Side-chain preferences of a minibinder against FAM72

A methionine in a proline-rich loop marks the binding site on the target, protein FAM72 from Fungi incertae sedis. The binder is a helical minibinder of 93 residues. All structures and outcomes here are computed, and none has been tested in the laboratory.

Target sequence: MPPTCPPSNAHPSRSKSVCRLYCRYCHNNVCSRGMRALLLADNRIELFSTDMPPMLRIQLVGMDYTTRSCRCKIRNVACLGCGNEIGYHITQPCSECLKACNNGHFWMFLTESVYPVDLKDQKNSALMMWANIPQEYDLDECVAYGCRDTICR

Starting binder: GLPPDEEEMLRREERVGLLWQANVVLVTLVDEPGSEELDAWFARVIRRLRRFASEEDLEVLRRLKREIKEGDAETRARMREEVERRIAALARQ

Computed backbone of the complex, before any changes:
Amino acid sequence: MPPTCPPSNAHPSRSKSVCRLYCRYCHNNVCSRGMRALLLADNRIELFSTDMPPMLRIQLVGMDYTTRSCRCKIRNVACLGCGNEIGYHITQPCSECLKACNNGHFWMFLTESVYPVDLKDQKNSALMMWANIPQEYDLDECVAYGCRDTICR
Amino acid sequence: GLPPDEEEMLRREERVGLLWQANVVLVTLVDEPGSEELDAWFARVIRRLRRFASEEDLEVLRRLKREIKEGDAETRARMREEVERRIAALARQ
């Protein structure tokens, strides 16, 4: 799901577990905290997103391109361990996508290219949840609905 | 909750991630220098970065924003590469 800024206190991503993502081709860790997501325009399409790109484990490749459904600029992302393309980064969100979400989840990984491993809290072995990660932004400013066509490819 | 070495790795990666969020905001400001949404987003990124970056580093980011917003079209045309270069340099520290 492209960037989305849901209402405060009921943020749907806060109920989701945190996962590490691994390259399906070389099995290197490519993302330290991922979130399971669905594309906004097509809820049947699953992917992973993150707000914390592991720049030491991935690389932006190719040139910027624009999706058909919006004016976001995007670049593909490759695994540094093997060079296979595993996802994409929204390098310049359009105004509609920016209004829909500004929480920094502009890095996407494809389910056919990476696999998740749930992250566990060391203290109690429970799953780590996105709700447990400190948030230092003002969610009340993310009130826009209506960006229904934010397909970032 | 995580083992100490994993917590340190995540902390370092959060700094880098926030710097690249700053890159996205500043590069977008080159094309939309009057956007109040981007101003607010930049402020949130700076607030989060205070735990991970020095005030000198934060001032670099603030100067880049000022130059984009106060510059003319010729200045803004050069600023995309300058922002990317400075952010990459800060991320390598």

At the start, Val16 and Trp20 of binder helix 1 rest on that methionine, Met55, while Leu38 and Trp41 of helix 2 meet target Leu98. Each step mutates the parent, the best design so far, and is judged against it.

Step 1 combines M9F and Q21N in helix 1, where Met9 grazes target Arg57 and Gln21 has no stable partner. The pair is predicted to be beneficial and is carried forward. The binder shifts: Phe9 lies against target Leu56 and Arg57, Asn21 lightly meets target Pro53 and Trp107, and binder Arg12 reaches Leu56. The aromatic ring may cover the loop better, but neither mutation can be credited alone.

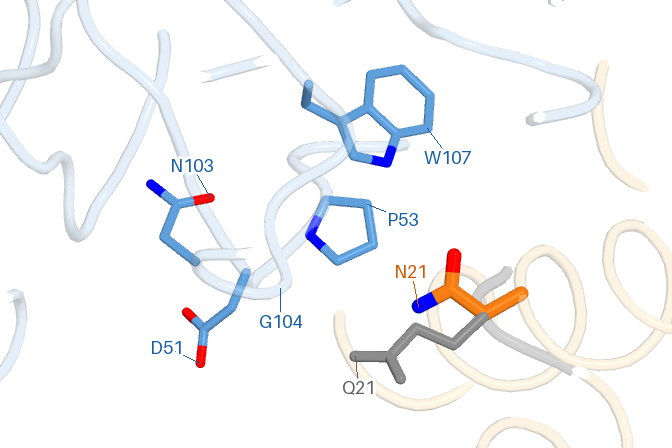
Q21N near target Pro53 and Trp107, with the old side chain gray, the new one orange and target residues blue. Throughout, dashed lines are the polar contacts of just the one model drawn; some don't hold up in repeat predictions, and the text doesn't count them.

Step 2 makes R48P in helix 2. Arg48 forms a salt bridge with target Asp51, rests on target Tyr137 and sits near the like charge of target Arg33. The mutation is predicted to be strongly deleterious, and the binder can no longer be placed reliably. Proline lacks the backbone hydrogen that a helix needs, so it probably distorts helix 2.

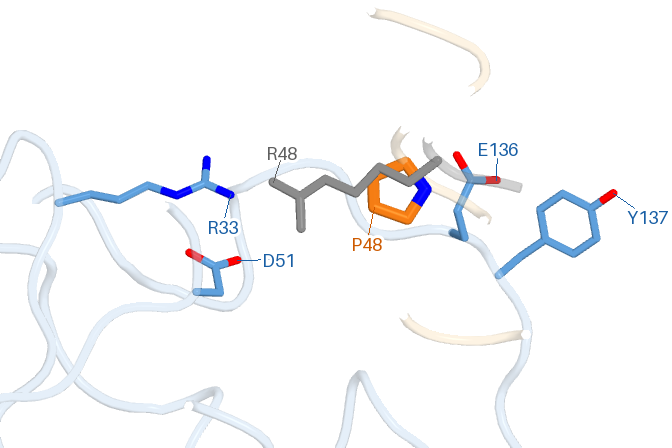
R48P beside target Arg33, Asp51, Glu136 and Tyr137.

Step 3 pairs R44E in helix 2 with R80M in helix 4. Arg44 brushes target Asp140 and Glu141, while Arg80 has no lasting contact. The predicted effect is strongly deleterious, leaving no dependable model of the complex. Glutamate may be repelled by this acidic stretch of the target, though R80M could also contribute.

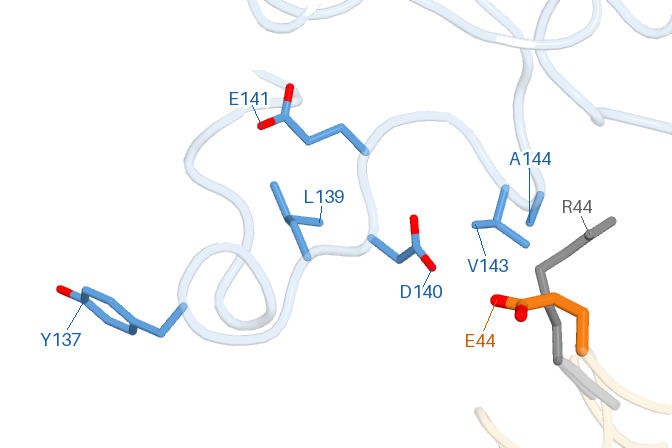
R44E near target Tyr137, Asp140 and Glu141.

Step 4 introduces R12H and E13R in helix 1. Arg12 leans on target Leu56. Glu13 contacts target Pro54 and Leu56, hydrogen bonds to the Leu56 backbone and pairs with target Arg57. Together the mutations are predicted to be strongly deleterious, and the binder's position becomes uncertain. A positive charge facing Arg57 is a plausible cause, although its effect cannot be separated from that of R12H.

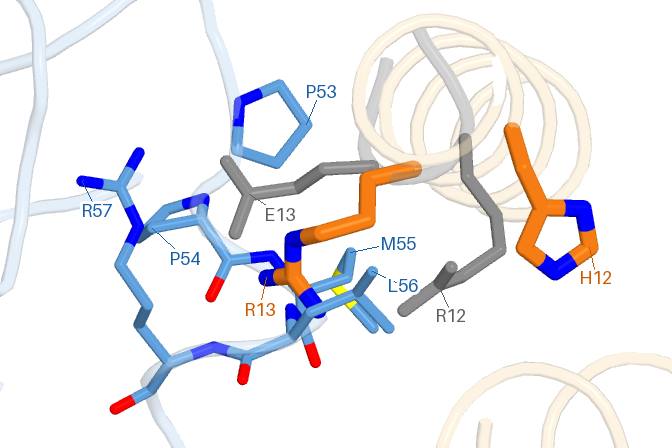
R12H and E13R laid onto the parent's pose, beside target Pro53 through Arg57.

Step 5 makes R48K, changing the helix 2 arginine that lies by target Arg33, Asp51 and Tyr137. This is predicted to be neutral, and the parent stays. Lys48 makes no persistent contact, so the arginine's interactions appear to be worth little on balance. That supports reading the proline result as damage to the helix.

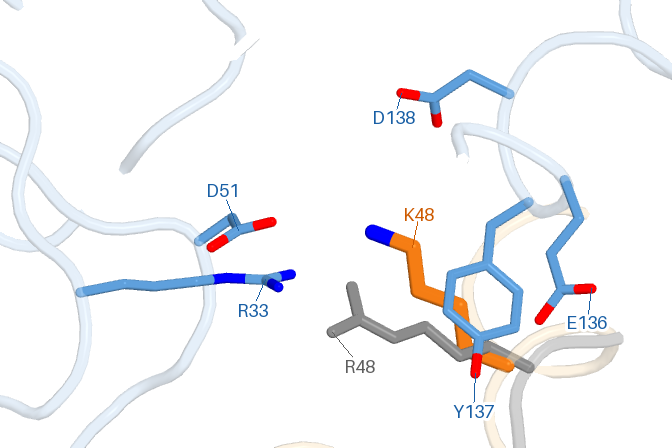
R48K among target Arg33, Asp51, Glu136 and Tyr137.

In step 6, V24S replaces a helix 1 valine that only skims target Thr91. The change is predicted to be strongly deleterious, with no reliable arrangement of the two chains. So light a contact does not explain the loss. Valine may provide nonpolar bulk between the helix and the target that a small, polar serine cannot.

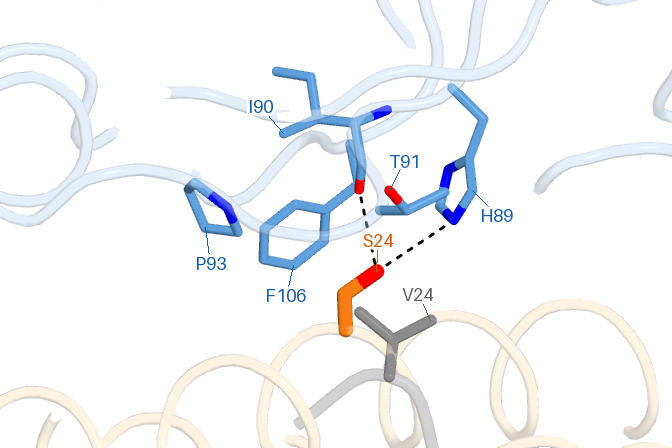
V24S facing target His89, Thr91, Pro93 and Phe106.

Step 7 makes T28S further along helix 1, where Thr28 sits against target Gln92. It is predicted to be beneficial, and the variant becomes the parent. Ser28 touches target Gln92 and Pro93 only lightly. Removing a methyl group may ease the fit, but the contacts offer no clear explanation.

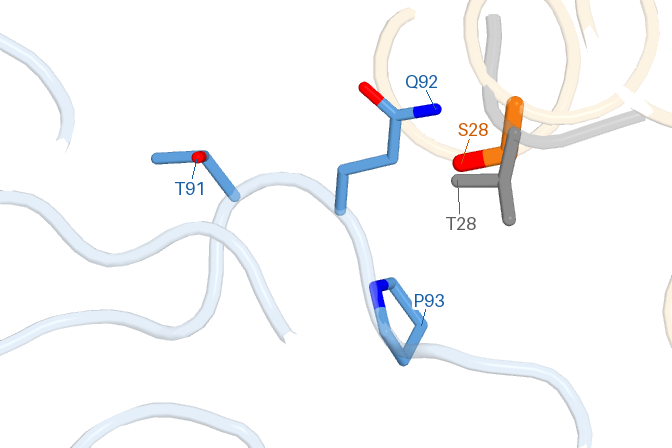
T28S next to target Thr91, Gln92 and Pro93.

Step 8 combines E13Q and L18F in helix 1. Glu13 engages target Pro54, Leu56 and Arg57, whereas Leu18 has no regular target partner. The combination is predicted to be strongly deleterious and yields no trustworthy placement. Glutamine has glutamate's shape without the charge to pair with Arg57, which may matter, but the bulkier Phe18 could also disturb the binder.

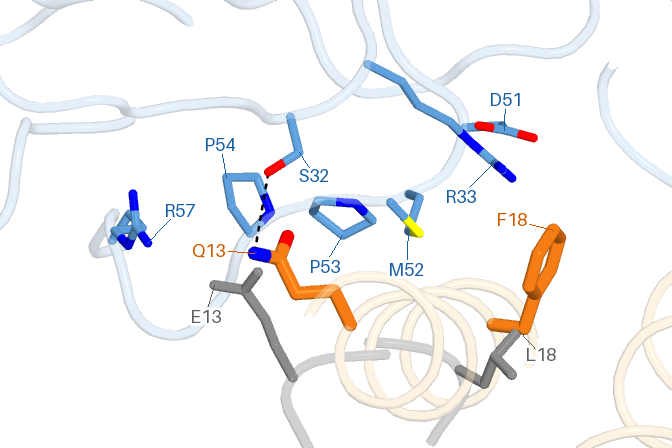
E13Q and L18F with target Ser32, Arg33, Met52, Pro54 and Arg57.

Step 9 makes F9Y in helix 1 and E32T in the following loop. Phe9 covers target Leu56 and Arg57, and Glu32 just reaches target Ser95. The prediction is strongly deleterious. Tyr9 keeps only Leu56, binder Glu13 loses its hydrogen bond to that residue's backbone, and binder Glu37 and Trp41 leave target Lys99 and Pro93, respectively. New contacts, from binder Asn21 to the target Asp51 backbone and from binder Val27 and Arg80 to target Gln92, apparently do not compensate. Either mutation could drive the rearrangement.

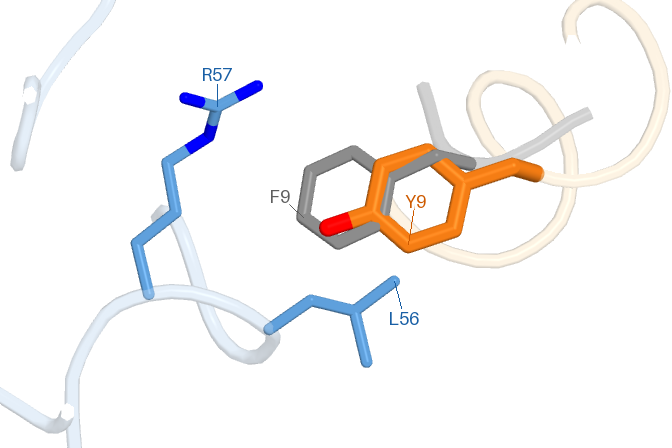
F9Y beside target Leu56 and Arg57, with the parent laid onto the new pose.

Step 10 joins S28T with R44Y. Ser28 grazes target Gln92 and Pro93, and in this parent Arg44 lies on target Tyr137 and forms a salt bridge with target Glu141. The pair is predicted to be strongly deleterious, leaving the complex poorly defined. Loss of a positive charge near the acidic stretch would fit step 3 as well, but neither step isolates position 44.

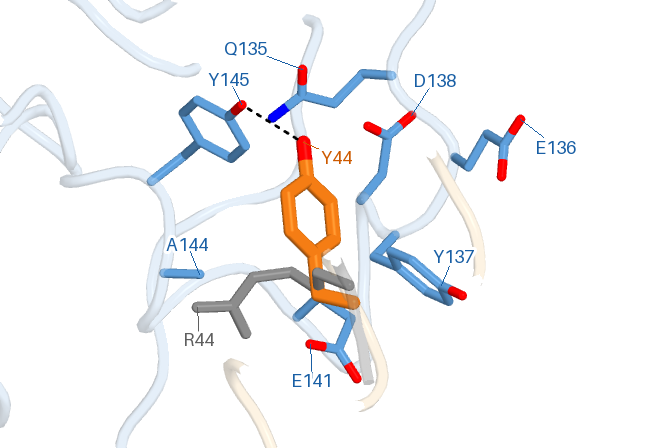
R44Y near target Glu136, Tyr137, Glu141 and Tyr145.

Step 11 tests E13I alone, at the glutamate that meets target Pro54, Leu56 and Arg57. It is predicted to be strongly deleterious, and no reliable binding geometry emerges. An isoleucine side chain can neither accept a hydrogen bond nor pair with arginine, so nonpolar bulk seems a poor substitute here.

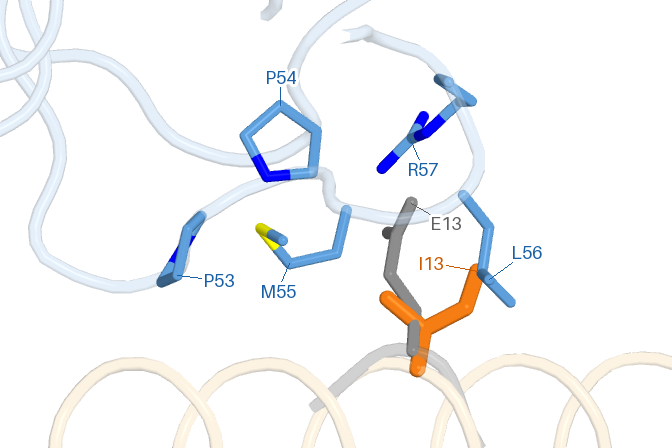
E13I laid onto the parent's pose, beside target Pro53 through Arg57.

Step 12 applies V24S to the current parent, in which Val24 lightly contacts target His89, Thr91 and Pro93. The predicted effect is again strongly deleterious, with the binder's placement unresolved. Agreement across two parents suggests that this valine matters more than its faint contacts imply.

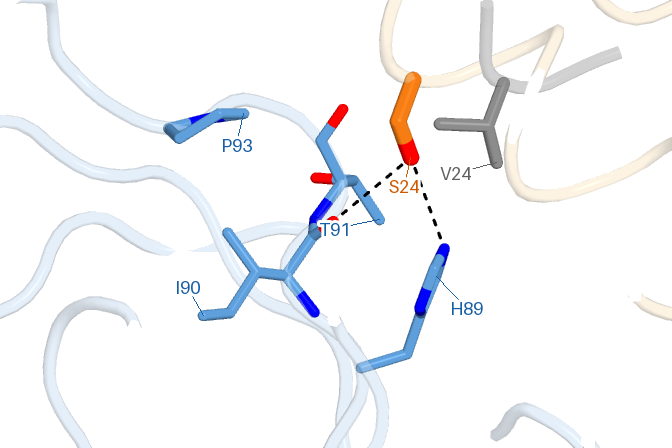
V24S opposite target His89, Ile90, Thr91 and Pro93.

Step 13 makes E32Q in the binder loop, where Glu32 has a glancing contact with target Ser95. The mutation is predicted to be beneficial and is kept. Gln32 settles against Ser95 and hydrogen bonds to the target Pro93 backbone, while binder Trp41 trades Pro93 for target Gly104. The likely reason is that an amide can donate a hydrogen bond to a backbone carbonyl, which a carboxylate cannot.

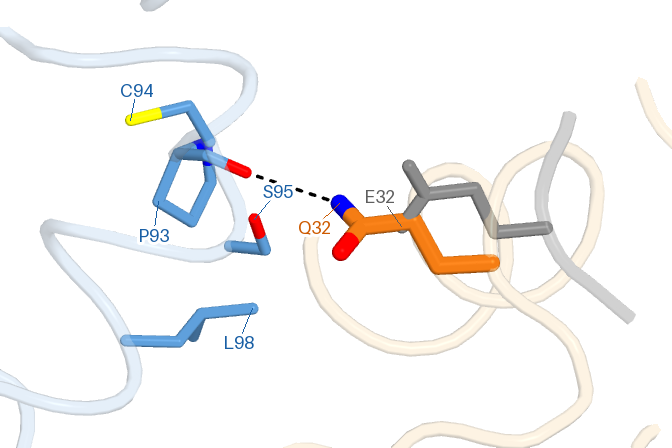
E32Q alongside target Pro93, Cys94, Ser95 and Leu98.

Step 14 makes E13G. Glu13 now hydrogen bonds to the backbone of target Leu56 and Arg57, in addition to its packing and its salt bridge with Arg57. Glycine is predicted to be strongly deleterious. It holds no stable contact, and binder Gln32 slips off target Ser95, although binder Leu10 gains target Ser32. Losing the carboxylate probably dominates, and glycine may also loosen the helix.

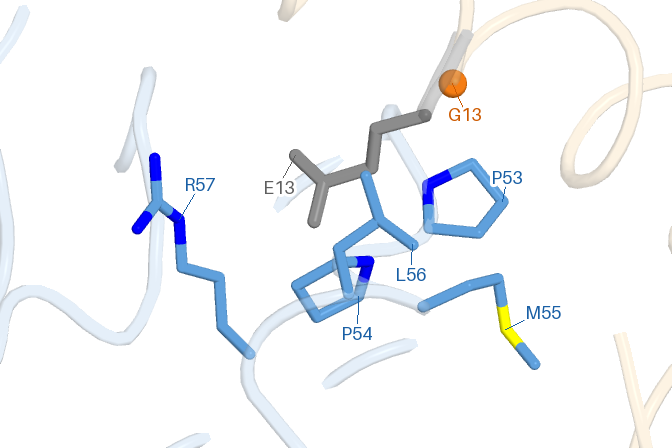
E13G by target Pro54, Met55, Leu56 and Arg57.

Step 15 combines L10E and S28T in helix 1. Leu10 brushes target Ser32 and Arg57, and Ser28 brushes target Gln92 and Pro93. The pair is predicted to be beneficial and forms the new parent. Glu10 makes salt bridges with target Arg20 and Arg57, while Thr28 lightly meets target Thr91, Gln92 and Pro93. The backbone of binder Gly1 hydrogen bonds to target Gln122, and binder Glu13 adds a hydrogen bond to the target Met55 backbone and packing against Arg57. Charge pairing is a plausible explanation, since step 7 favors serine at position 28, but L10E is not tested alone.

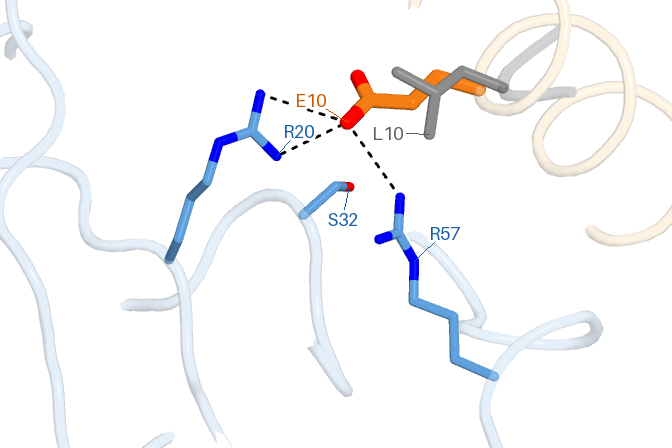
L10E near target Arg20, Ser32 and Arg57.

Step 16 makes W20L in helix 1. Trp20 nestles among target Met55, Leu60, His89 and Trp107 and hydrogen bonds to His89. The mutation is predicted to be strongly deleterious, and the model gives no dependable complex. Leucine is probably too small to span this pocket, and it lacks the hydrogen bond donor of the indole ring.

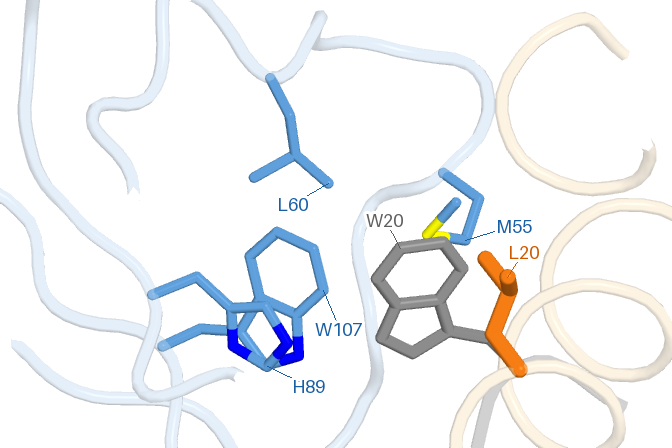
W20L laid onto the parent's pose, among target Met55, Leu60, His89 and Trp107.

Step 17 makes E13D. Glu13 lies against target Pro54, Leu56 and Arg57, bonds to the backbone of target Met55 and Leu56, and pairs with Arg57. The change is predicted to be strongly deleterious. Asp13 keeps the hydrogen bonds and salt bridge but packs only against Leu56, while binder Gly1 loses target Gln122 and binder Glu10 loses target Arg20. The shorter side chain may hold its polar partners at the cost of displacing the start of the helix.

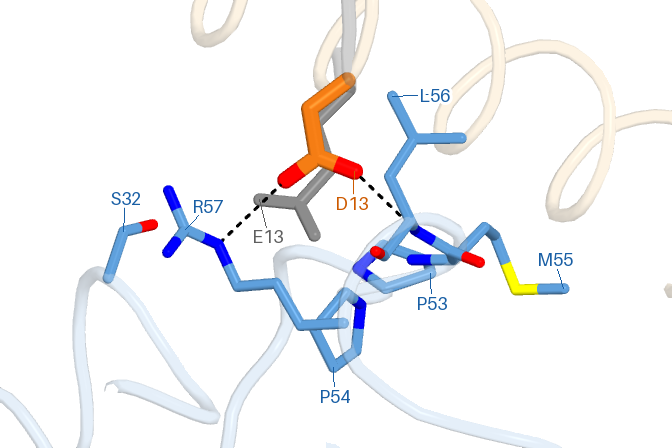
E13D with target Ser32 and Pro53 through Arg57.

The best design is the step 15 variant, which differs from the start by M9F, L10E, Q21N and E32Q, with position 28 back at threonine. It ranks far above the start, and its interface is predicted with confidence.

Final binder: GLPPDEEEFERREERVGLLWNANVVLVTLVDQPGSEELDAWFARVIRRLRRFASEEDLEVLRRLKREIKEGDAETRARMREEVERRIAALARQ

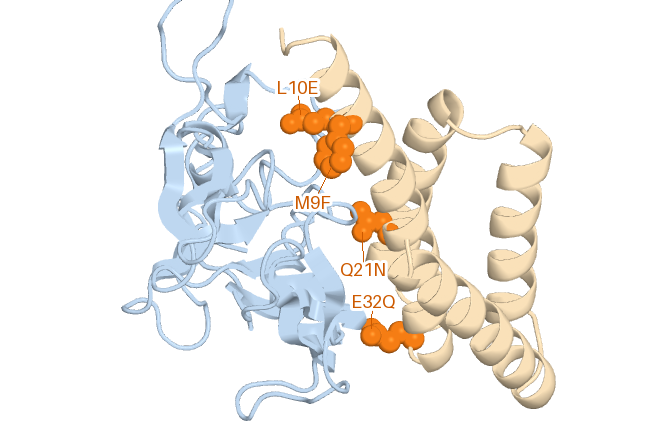
The whole final complex, with the target pale blue, the binder pale orange and side chains that differ from the start as orange spheres.

The predictions favor a binder anchored through helix 1. Position 13 calls for glutamate, whose charge and length both appear to suit the target loop from Pro54 to Arg57. Position 20 favors tryptophan in the pocket beside target Met55, and position 24 favors nonpolar valine over serine. In the following loop, glutamine at 32 offers a donor to the target Pro93 backbone. Phenylalanine at 9 over target Leu56, glutamate at 10 by target Arg20 and Arg57, and asparagine at 21 beside target Pro53 are also favored, though each only as part of a pair. Serine is preferred at 28 when changed alone, but threonine is workable.

On helix 2, Leu38 and Trp41 cover target Leu98 in the model, although neither is varied. Arginine at 44 seems worth keeping near the target's acidic stretch, and position 48 accepts arginine or lysine. The predictions argue against proline in this helix, serine at 24, leucine at 20, the combination of tyrosine at 9 with threonine at 32, and every tested replacement of Glu13, even aspartate.